# Single swaps in a nanobody against a HIT domain protein

The starting design is a 118-residue nanobody (VHH), modelled against a HIT domain-containing protein from the Microgenomates group with all three CDR loops in contact. Every structure and binding effect here is predicted by computation, not measured at the bench.

Target sequence: MDDCVFCRVVKGEEKAEIIRKTENFIVFKDINPQAAIHFLIVPTSHIKDITEIKDELWKEIKDVSVLLAREKSLKGFKLIHNAGDAAAIPHMQVHFLGDVTPERAT

Starting design: QVQLVESGGGLVQPGGSLRLSCAASGFTVSDDFMTWVRQAPGKGPEWIAVISIRGHTFRTDSTKGRFTISRDNAKNTLYLQMTSLKPEDTALYYCAKGFSFLGDKLYRGPGTQVTVSS

Predicted starting complex, target first:
Amino acid sequence: MDDCVFCRVVKGEEKAEIIRKTENFIVFKDINPQAAIHFLIVPTSHIKDITEIKDELWKEIKDVSVLLAREKSLKGFKLIHNAGDAAAIPHMQVHFLGDVTPERAT
Amino acid sequence: QVQLVESGGGLVQPGGSLRLSCAASGFTVSDDFMTWVRQAPGKGPEWIAVISIRGHTFRTDSTKGRFTISRDNAKNTLYLQMTSLKPEDTALYYCAKGFSFLGDKLYRGPGTQVTVSS
């Protein structure tokens, strides 16, 4: 990768609709949503995937996911993380899909 | 309505160059991310280059910087400049409207075949 789209989003250099930003992660809307609610939860550090994340940050990502579900009164949601060769971009992202049912596999 | 038509593929020797074109109609190429994807026989689709709404370009590491995406907004056309072509670059190349970070299917054109062989 010559450049990282998520690093640019973190720096404010790429267009994104920000939902929440902290020192350690940013939450923004996916530009190609796959559900009525589709957010990306992305560490501000350029770490490639779940194999590199520290426990403290992983807990923060879990906590914000539960908060988002509660704030939106979701009946169901999915968290999807593609690691290794399954990832389109080697900068960790956790996909939050709200208002979804169990009807499909990803 | 939305249409994407690729051209410029063909048979080329290793080390050669090609420029692929993607003519778009029914939308403006600068209103969304635009993506070049390739699919080799027996393999899944692989995105190779993306241009963002703001014009930033992103390339997959697998092409090692040999391919460059660009667009001409006046002609509503997306380009892929390929250089130093190798047999492993043999694939169907197509453009797609948007980019999916989750890897879901995007609206795409029918593609243009690139075959790299001596």

Numbering runs sequentially along each chain, without an antibody scheme. In CDR1, binder F33 rests against target V5, E14 and I31. In CDR2, S52 and H56 hydrogen-bond to target E14, R54 bonds to the backbone of target E13, and F58 lies along the target's N-terminal segment. Framework W47 meets target A88 and I89. CDR3 brings F99, F101 and L102 to a largely nonpolar surface, while its D104 pairs with target R104.

Each mutant carries one swap in the binder and is compared with the parent, the best design so far. The parent changes only when a swap is kept.

## F to M at position 101

F to M at position 101 is evaluated for predicted binding, and the call is strongly unfavorable. In CDR3, F101 sits among target V5, F6, L40 and I89, all hydrophobic. The mutant cannot be placed reliably on the target. Methionine is also nonpolar, so the ring's shape or rigidity may be what is missed.

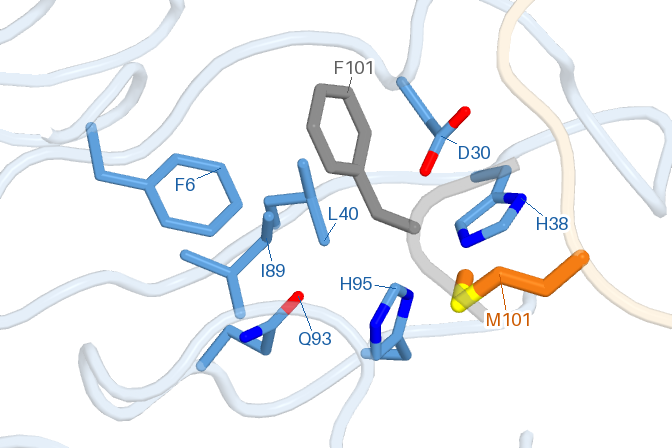
F to M at position 101, laid onto the parent's pose, with the old side chain gray, the new one orange and target residues including F6, L40 and I89 blue. Each close-up shows one of several predicted models, with close polar atoms joined by dashes; only those that persist from model to model count as bonds in the text.

## F to T at position 33

With F to T at position 33, the nanobody is predicted to bind far worse. This CDR1 ring covers target V5, E14 and I31, and no dependable pose emerges without it. Threonine, small and partly polar, probably cannot span that patch.

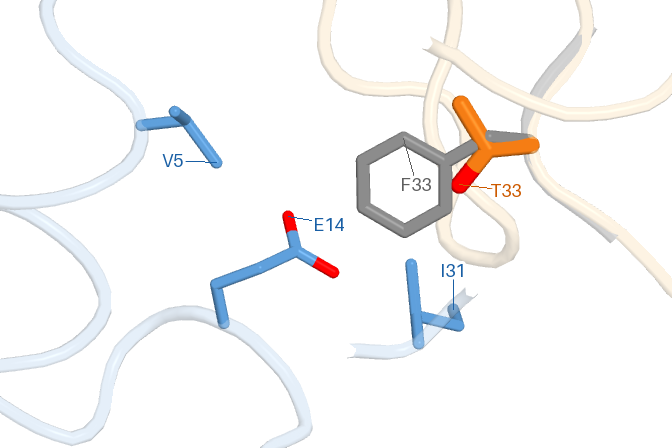
F to T at position 33, laid onto the parent's pose beside target V5, E14 and I31.

## R to M at position 59

Mutant R to M at position 59; predicted binding diminished. R59, in CDR2, has no persistent contact with the target, yet the mutant's placement becomes uncertain. The swap removes a positive charge, but the contacts do not explain the loss.

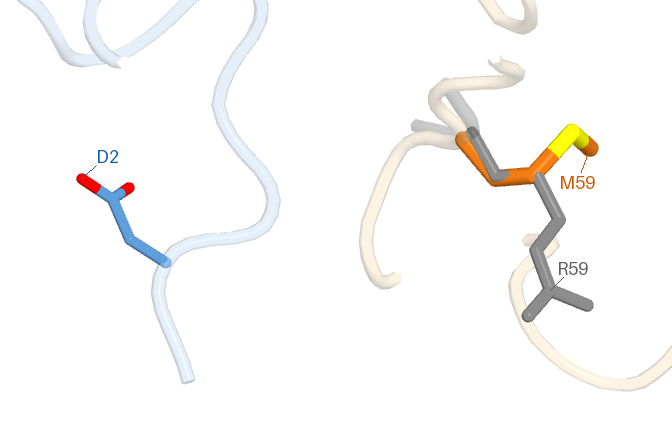
R to M at position 59, with target D2.

## L to G at position 102

The computed call on L to G at position 102 is strongly unfavorable. The CDR3 leucine nestles against target Q34, H38, I80 and H95, whereas the mutant has no trustworthy pose. Glycine removes the side chain and frees the backbone, and either change could be responsible.

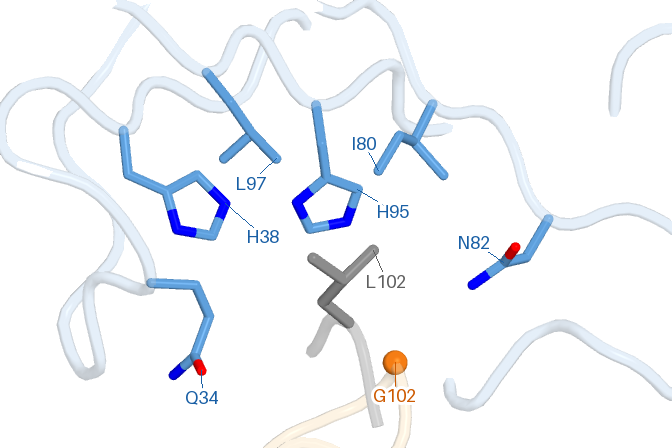
L to G at position 102, laid onto the parent's pose among target Q34, H38, I80 and H95.

## D to V at position 104

With D to V at position 104, the nanobody is predicted to bind better. The CDR3 aspartate touches target Q34 and forms a salt bridge with target R104. Valine keeps the Q34 contact and gives up the bridge, while the backbone of binder L102 gains a hydrogen bond to target N82.

A salt bridge must repay the cost of pulling water away from both charges, so this one may be worth little. Valine may also help the loop settle toward target N82. This mutant becomes the parent.

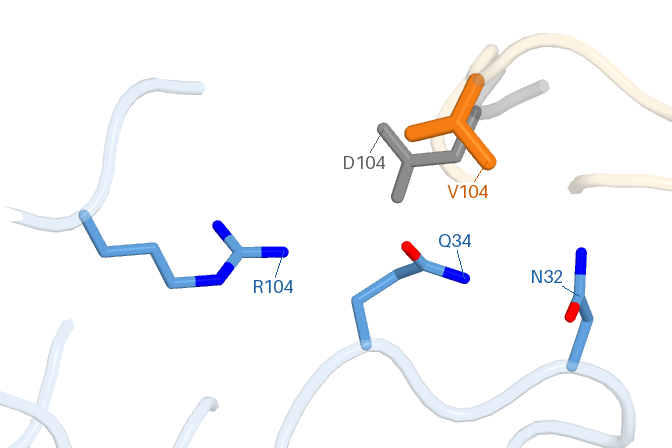
D to V at binder position 104, with target N32, Q34 and R104.

## F to G at position 33

Mutant F to G at position 33; predicted binding sharply diminished. In this parent the ring leans on target V5 and I31. Glycine offers these nonpolar residues no side chain, which plausibly explains why the model finds no convincing placement.

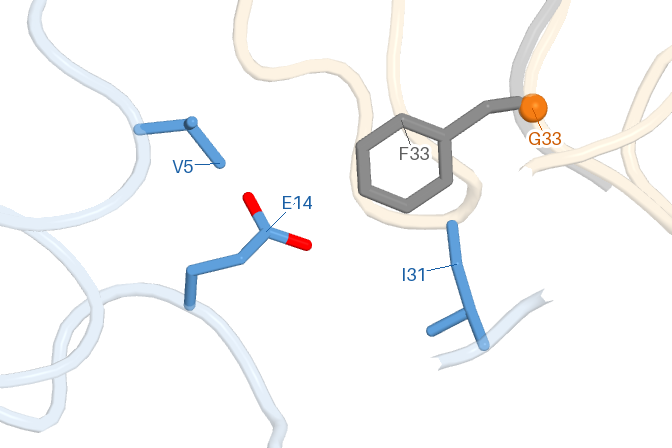
F to G at position 33, overlaid on the parent's pose with target V5, E14 and I31.

## F to I at position 33

F to I at position 33 is evaluated, and the predicted effect is strongly unfavorable. The ring's contacts with target V5 and I31 give way to an uncertain pose. Since hydrophobic isoleucine fails along with threonine and glycine, the patch seems to need phenylalanine's reach or flat face.

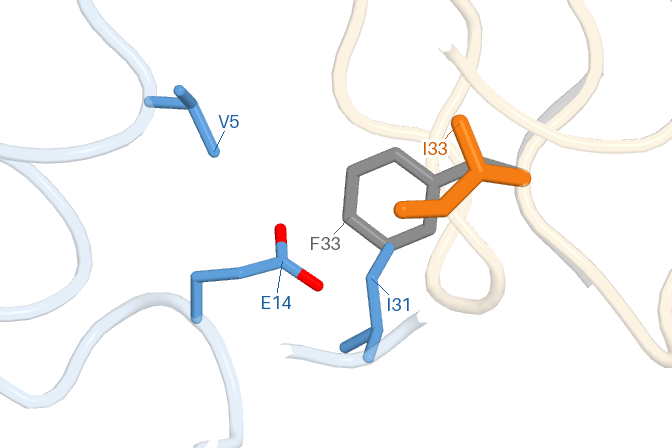
F to I at position 33, overlaid on the parent's pose with target V5, E14 and I31.

## L to G at position 102, alongside V104

With L to G at position 102, expected binding is again far worse. L102 now adds a backbone bond with target N82 to its packing against target Q34, H38, I80 and H95. Glycine could in principle keep that bond, but no reliable complex results, suggesting that the side chain anchors this stretch.

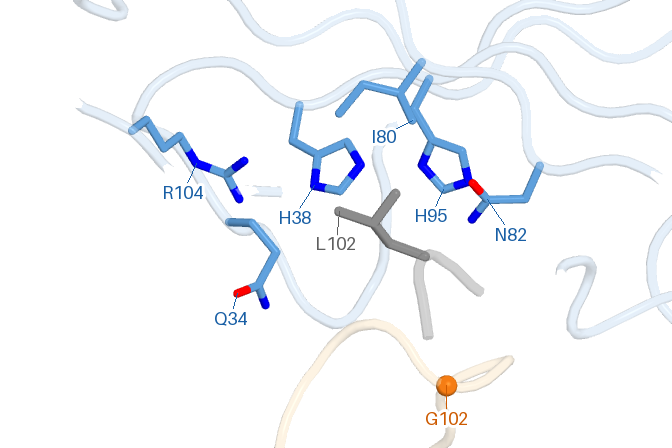
L to G at position 102, overlaid on the parent's pose with target Q34, H38, I80, N82 and H95.

## F to M at position 101, alongside V104

Mutant F to M at position 101; modelled binding again greatly diminished. Here the ring touches target I31 as well as V5, F6, L40 and I89. With methionine the pose is unresolved, so binder V104 does not appear to make up for the missing ring.

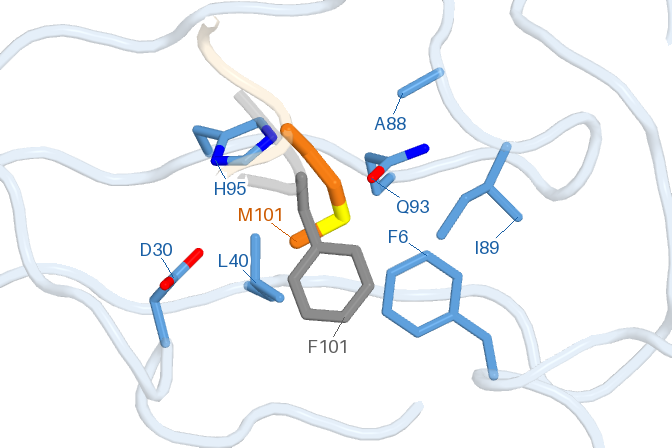
F to M at position 101, with target F6, L40, A88 and I89.

## F to V at position 58

For F to V at position 58, the computed call is strongly unfavorable. This CDR2 ring stretches across target D3, C4, V5 and R8. The mutant has no secure placement, perhaps because valine is too short to cover the segment.

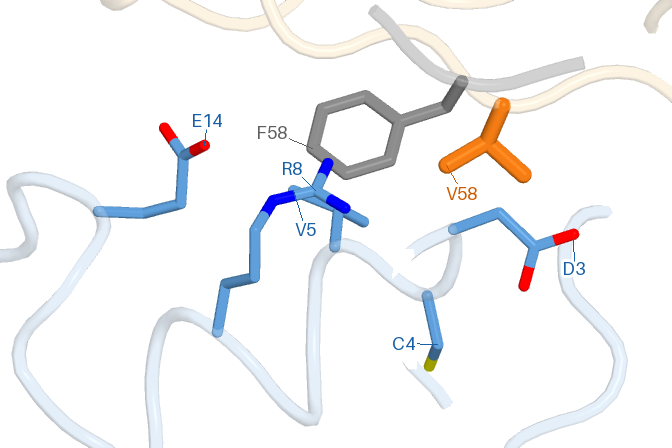
F to V at position 58, with target D3, C4, V5 and R8.

## F to I at position 58

With F to I at position 58, the nanobody is expected to bind worse. Packing along target D3, C4, V5 and R8 again yields to a doubtful pose. The loss is smaller than with valine, which hints that extra nonpolar bulk partly stands in for the ring.

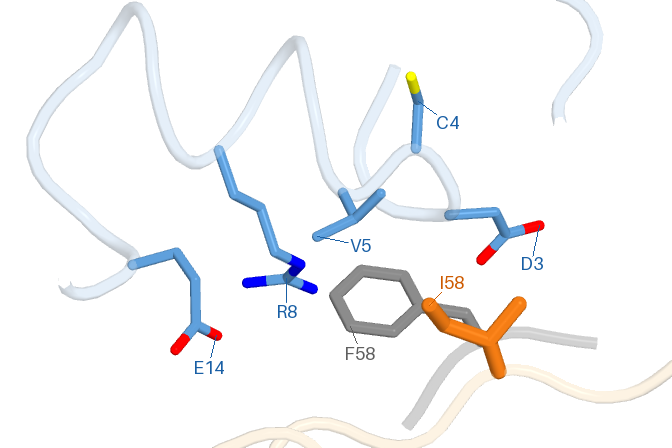
F to I at position 58, with target D3, C4, V5 and R8.

## F to Y at position 58

Mutant F to Y at position 58; predicted binding greatly enhanced. Tyrosine retains the ring's contacts with target D3, C4, V5 and R8 and adds a hydrogen bond to target E14. Nearby, binder H56 gains a bond to the backbone of target E13.

A tyrosine hydroxyl is a good donor for a carboxylate, and the likely advantage is that it adds this bond without sacrificing any packing. Y58 joins V104 in the parent.

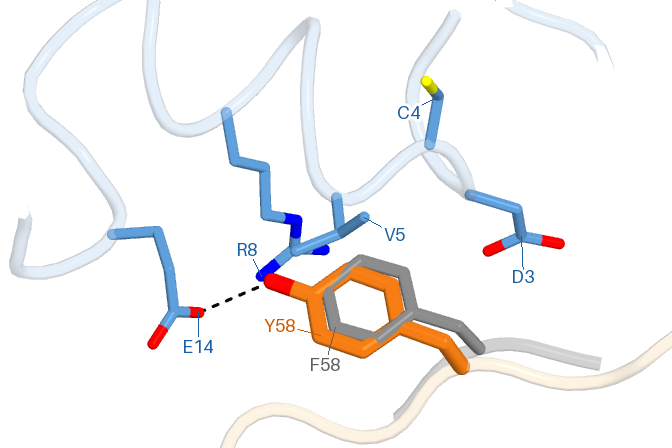
F to Y at position 58, with target D3, C4, V5, R8 and E14.

## F to M at position 101, alongside Y58

F to M at position 101 is evaluated in the new parent, and the prediction remains strongly unfavorable. This time the contacts can be read: methionine keeps target F6 and I89 and picks up A88, but loses V5, I31 and L40.

Binder F99 also leaves target A88, and binder L102 loses target H38 and its bond to N82. New hydrogen bonds join binder Y58 to target R8 and the binder F99 backbone to target N32, which binder L106 now touches. These gains apparently cannot replace the lost interactions.

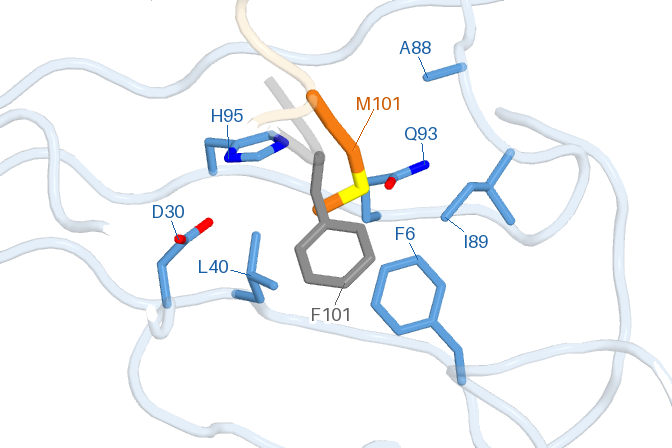
F to M at position 101, with target F6, L40, A88 and I89.

## F to W at position 101

With F to W at position 101, predicted binding is far worse. Tryptophan still meets target V5, F6, L40 and I89, losing only I31. That small change hardly explains so large a drop, though the bigger ring may fit awkwardly.

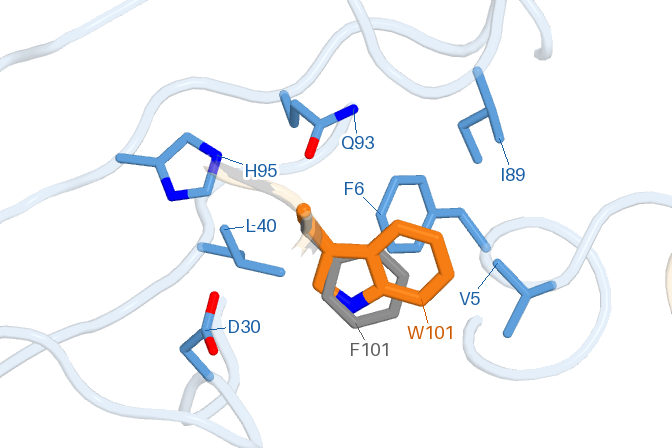
F to W at position 101, with target V5, F6, L40 and I89.

## I to T at position 53

Mutant I to T at position 53; computed binding enhanced. The CDR2 isoleucine makes no lasting target contact, and threonine only grazes target K15. A smaller, polar residue may suit this edge of the interface, but the contacts say little about why. T53 is carried forward with Y58 and V104.

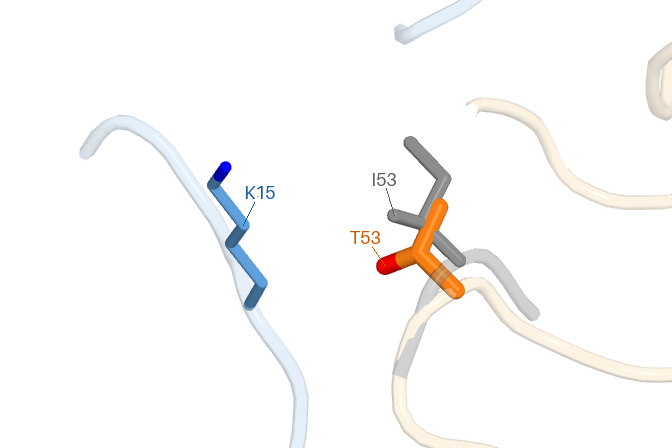
I to T at position 53, with target K15.

## F to G at position 99

The modelled call on F to G at position 99 is strongly unfavorable. This CDR3 ring lies against target A88 and I89, and the mutant cannot be positioned with any certainty. Glycine probably leaves that target loop less covered and may also loosen CDR3.

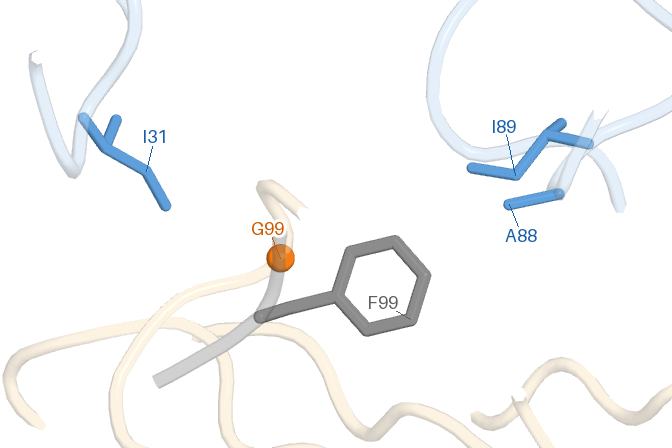
F to G at position 99, laid onto the parent's pose near target I31, A88 and I89.

## F to W at position 101, alongside T53

With F to W at position 101, the nanobody is again predicted to bind far worse. Tryptophan now touches the same residues as phenylalanine: target V5, F6, I31, L40 and I89. The contacts therefore leave the drop unexplained. Crowding is possible, since a side chain can reach the same neighbors and fit them poorly.

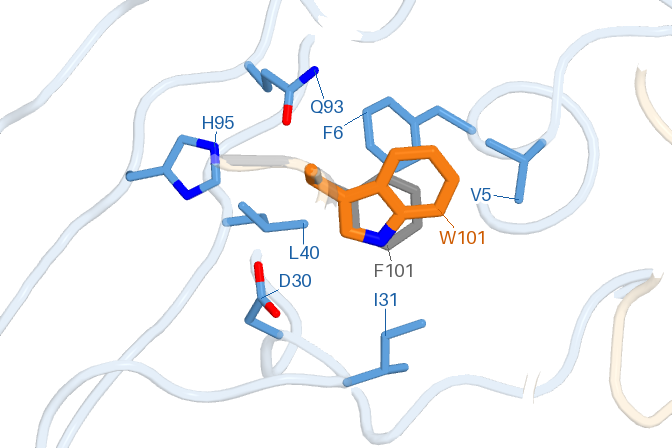
F to W at position 101, with target V5, F6, I31 and L40.

## F to Q at position 101

Mutant F to Q at position 101; expected binding greatly diminished. Glutamine gives up target V5, F6, I31 and L40. It touches target I89 and Q93 and hydrogen-bonds to the I89 backbone, while its own backbone bonds to target N82.

Binder L102 loses target Q34 and its N82 bond, and target N32 gains a backbone bond from binder F99 and a contact from binder L106. As with methionine, new hydrogen bonds seem a poor trade for filling the hydrophobic pocket.

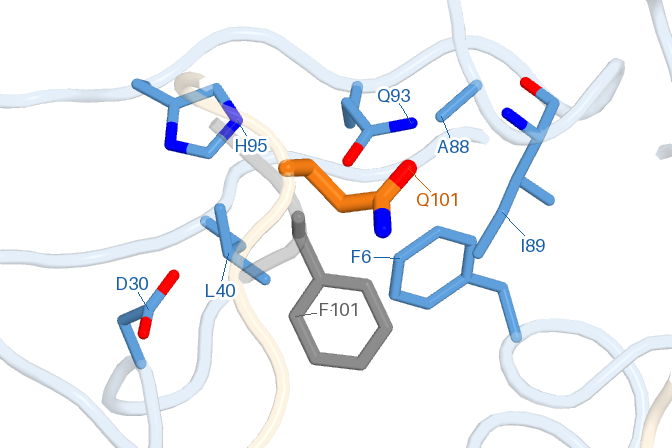
F to Q at position 101, with target F6, L40, I89 and Q93.

## D to Y at position 32

D to Y at position 32 is evaluated for predicted binding, and the call is neutral. Neither side chain engages the target steadily from this CDR1 position, which probably explains why size and charge can change with so little effect. The parent keeps D32.

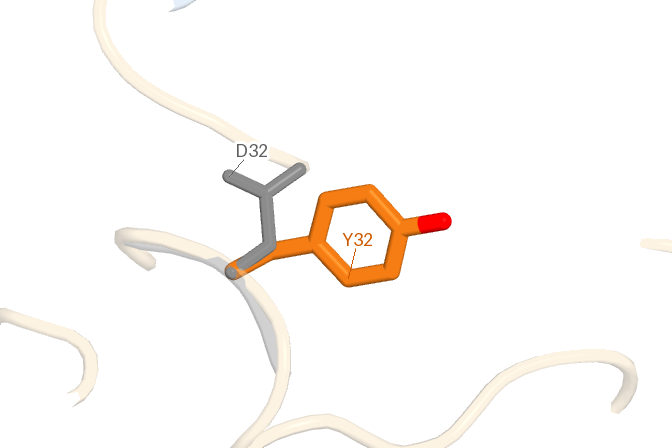
D to Y at position 32, with no target residue close enough to draw.

## The final design

The best design overall combines I to T at position 53, F to Y at position 58 and D to V at position 104. It is predicted to bind far better than the start, and its interface is modelled with confidence.

Final sequence: QVQLVESGGGLVQPGGSLRLSCAASGFTVSDDFMTWVRQAPGKGPEWIAVISTRGHTYRTDSTKGRFTISRDNAKNTLYLQMTSLKPEDTALYYCAKGFSFLGVKLYRGPGTQVTVSS

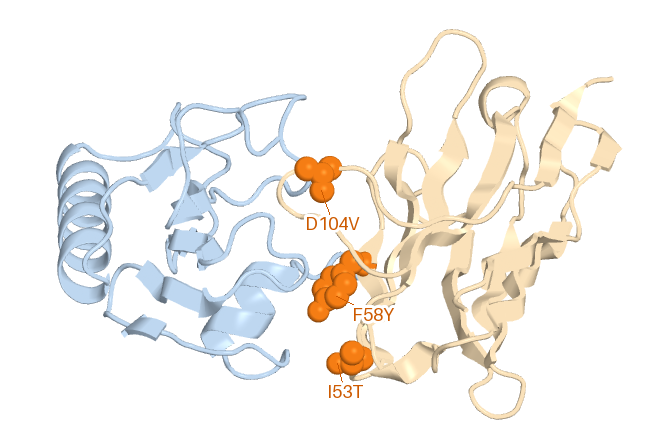
The whole final complex, with the target pale blue, the binder pale orange and the side chains that differ from the start as orange spheres.

## What this target wants from a binder

The predictions favor a closely fitted hydrophobic core. Binder position 101 does best with phenylalanine against target V5, F6, I31, L40 and I89, where flexible methionine, larger tryptophan and polar glutamine all fare far worse. Binder F33, over target V5 and I31, beats every smaller residue tried. Binder F99 and L102 also appear to carry the interface, although only glycine is tested in their place.

Around that core, the models favor hydrogen-bond donors facing target E14, supplied by binder S52, H56 and Y58. Position 58 does best with both a ring and a hydroxyl. Binder W47 and R54 add bonds to the target backbone, but like S52 and H56 they are never swapped, so their importance is inferred from contacts alone. At the edges, threonine is preferred to isoleucine at binder position 53, and valine to aspartate at 104, even at the cost of a salt bridge.

The predictions argue against shrinking the contact rings, putting glycine at binder position 99 or 102, replacing binder R59 with methionine, and trading core packing for extra hydrogen bonds. They favor polar contacts that are added while the hydrophobic fit stays intact.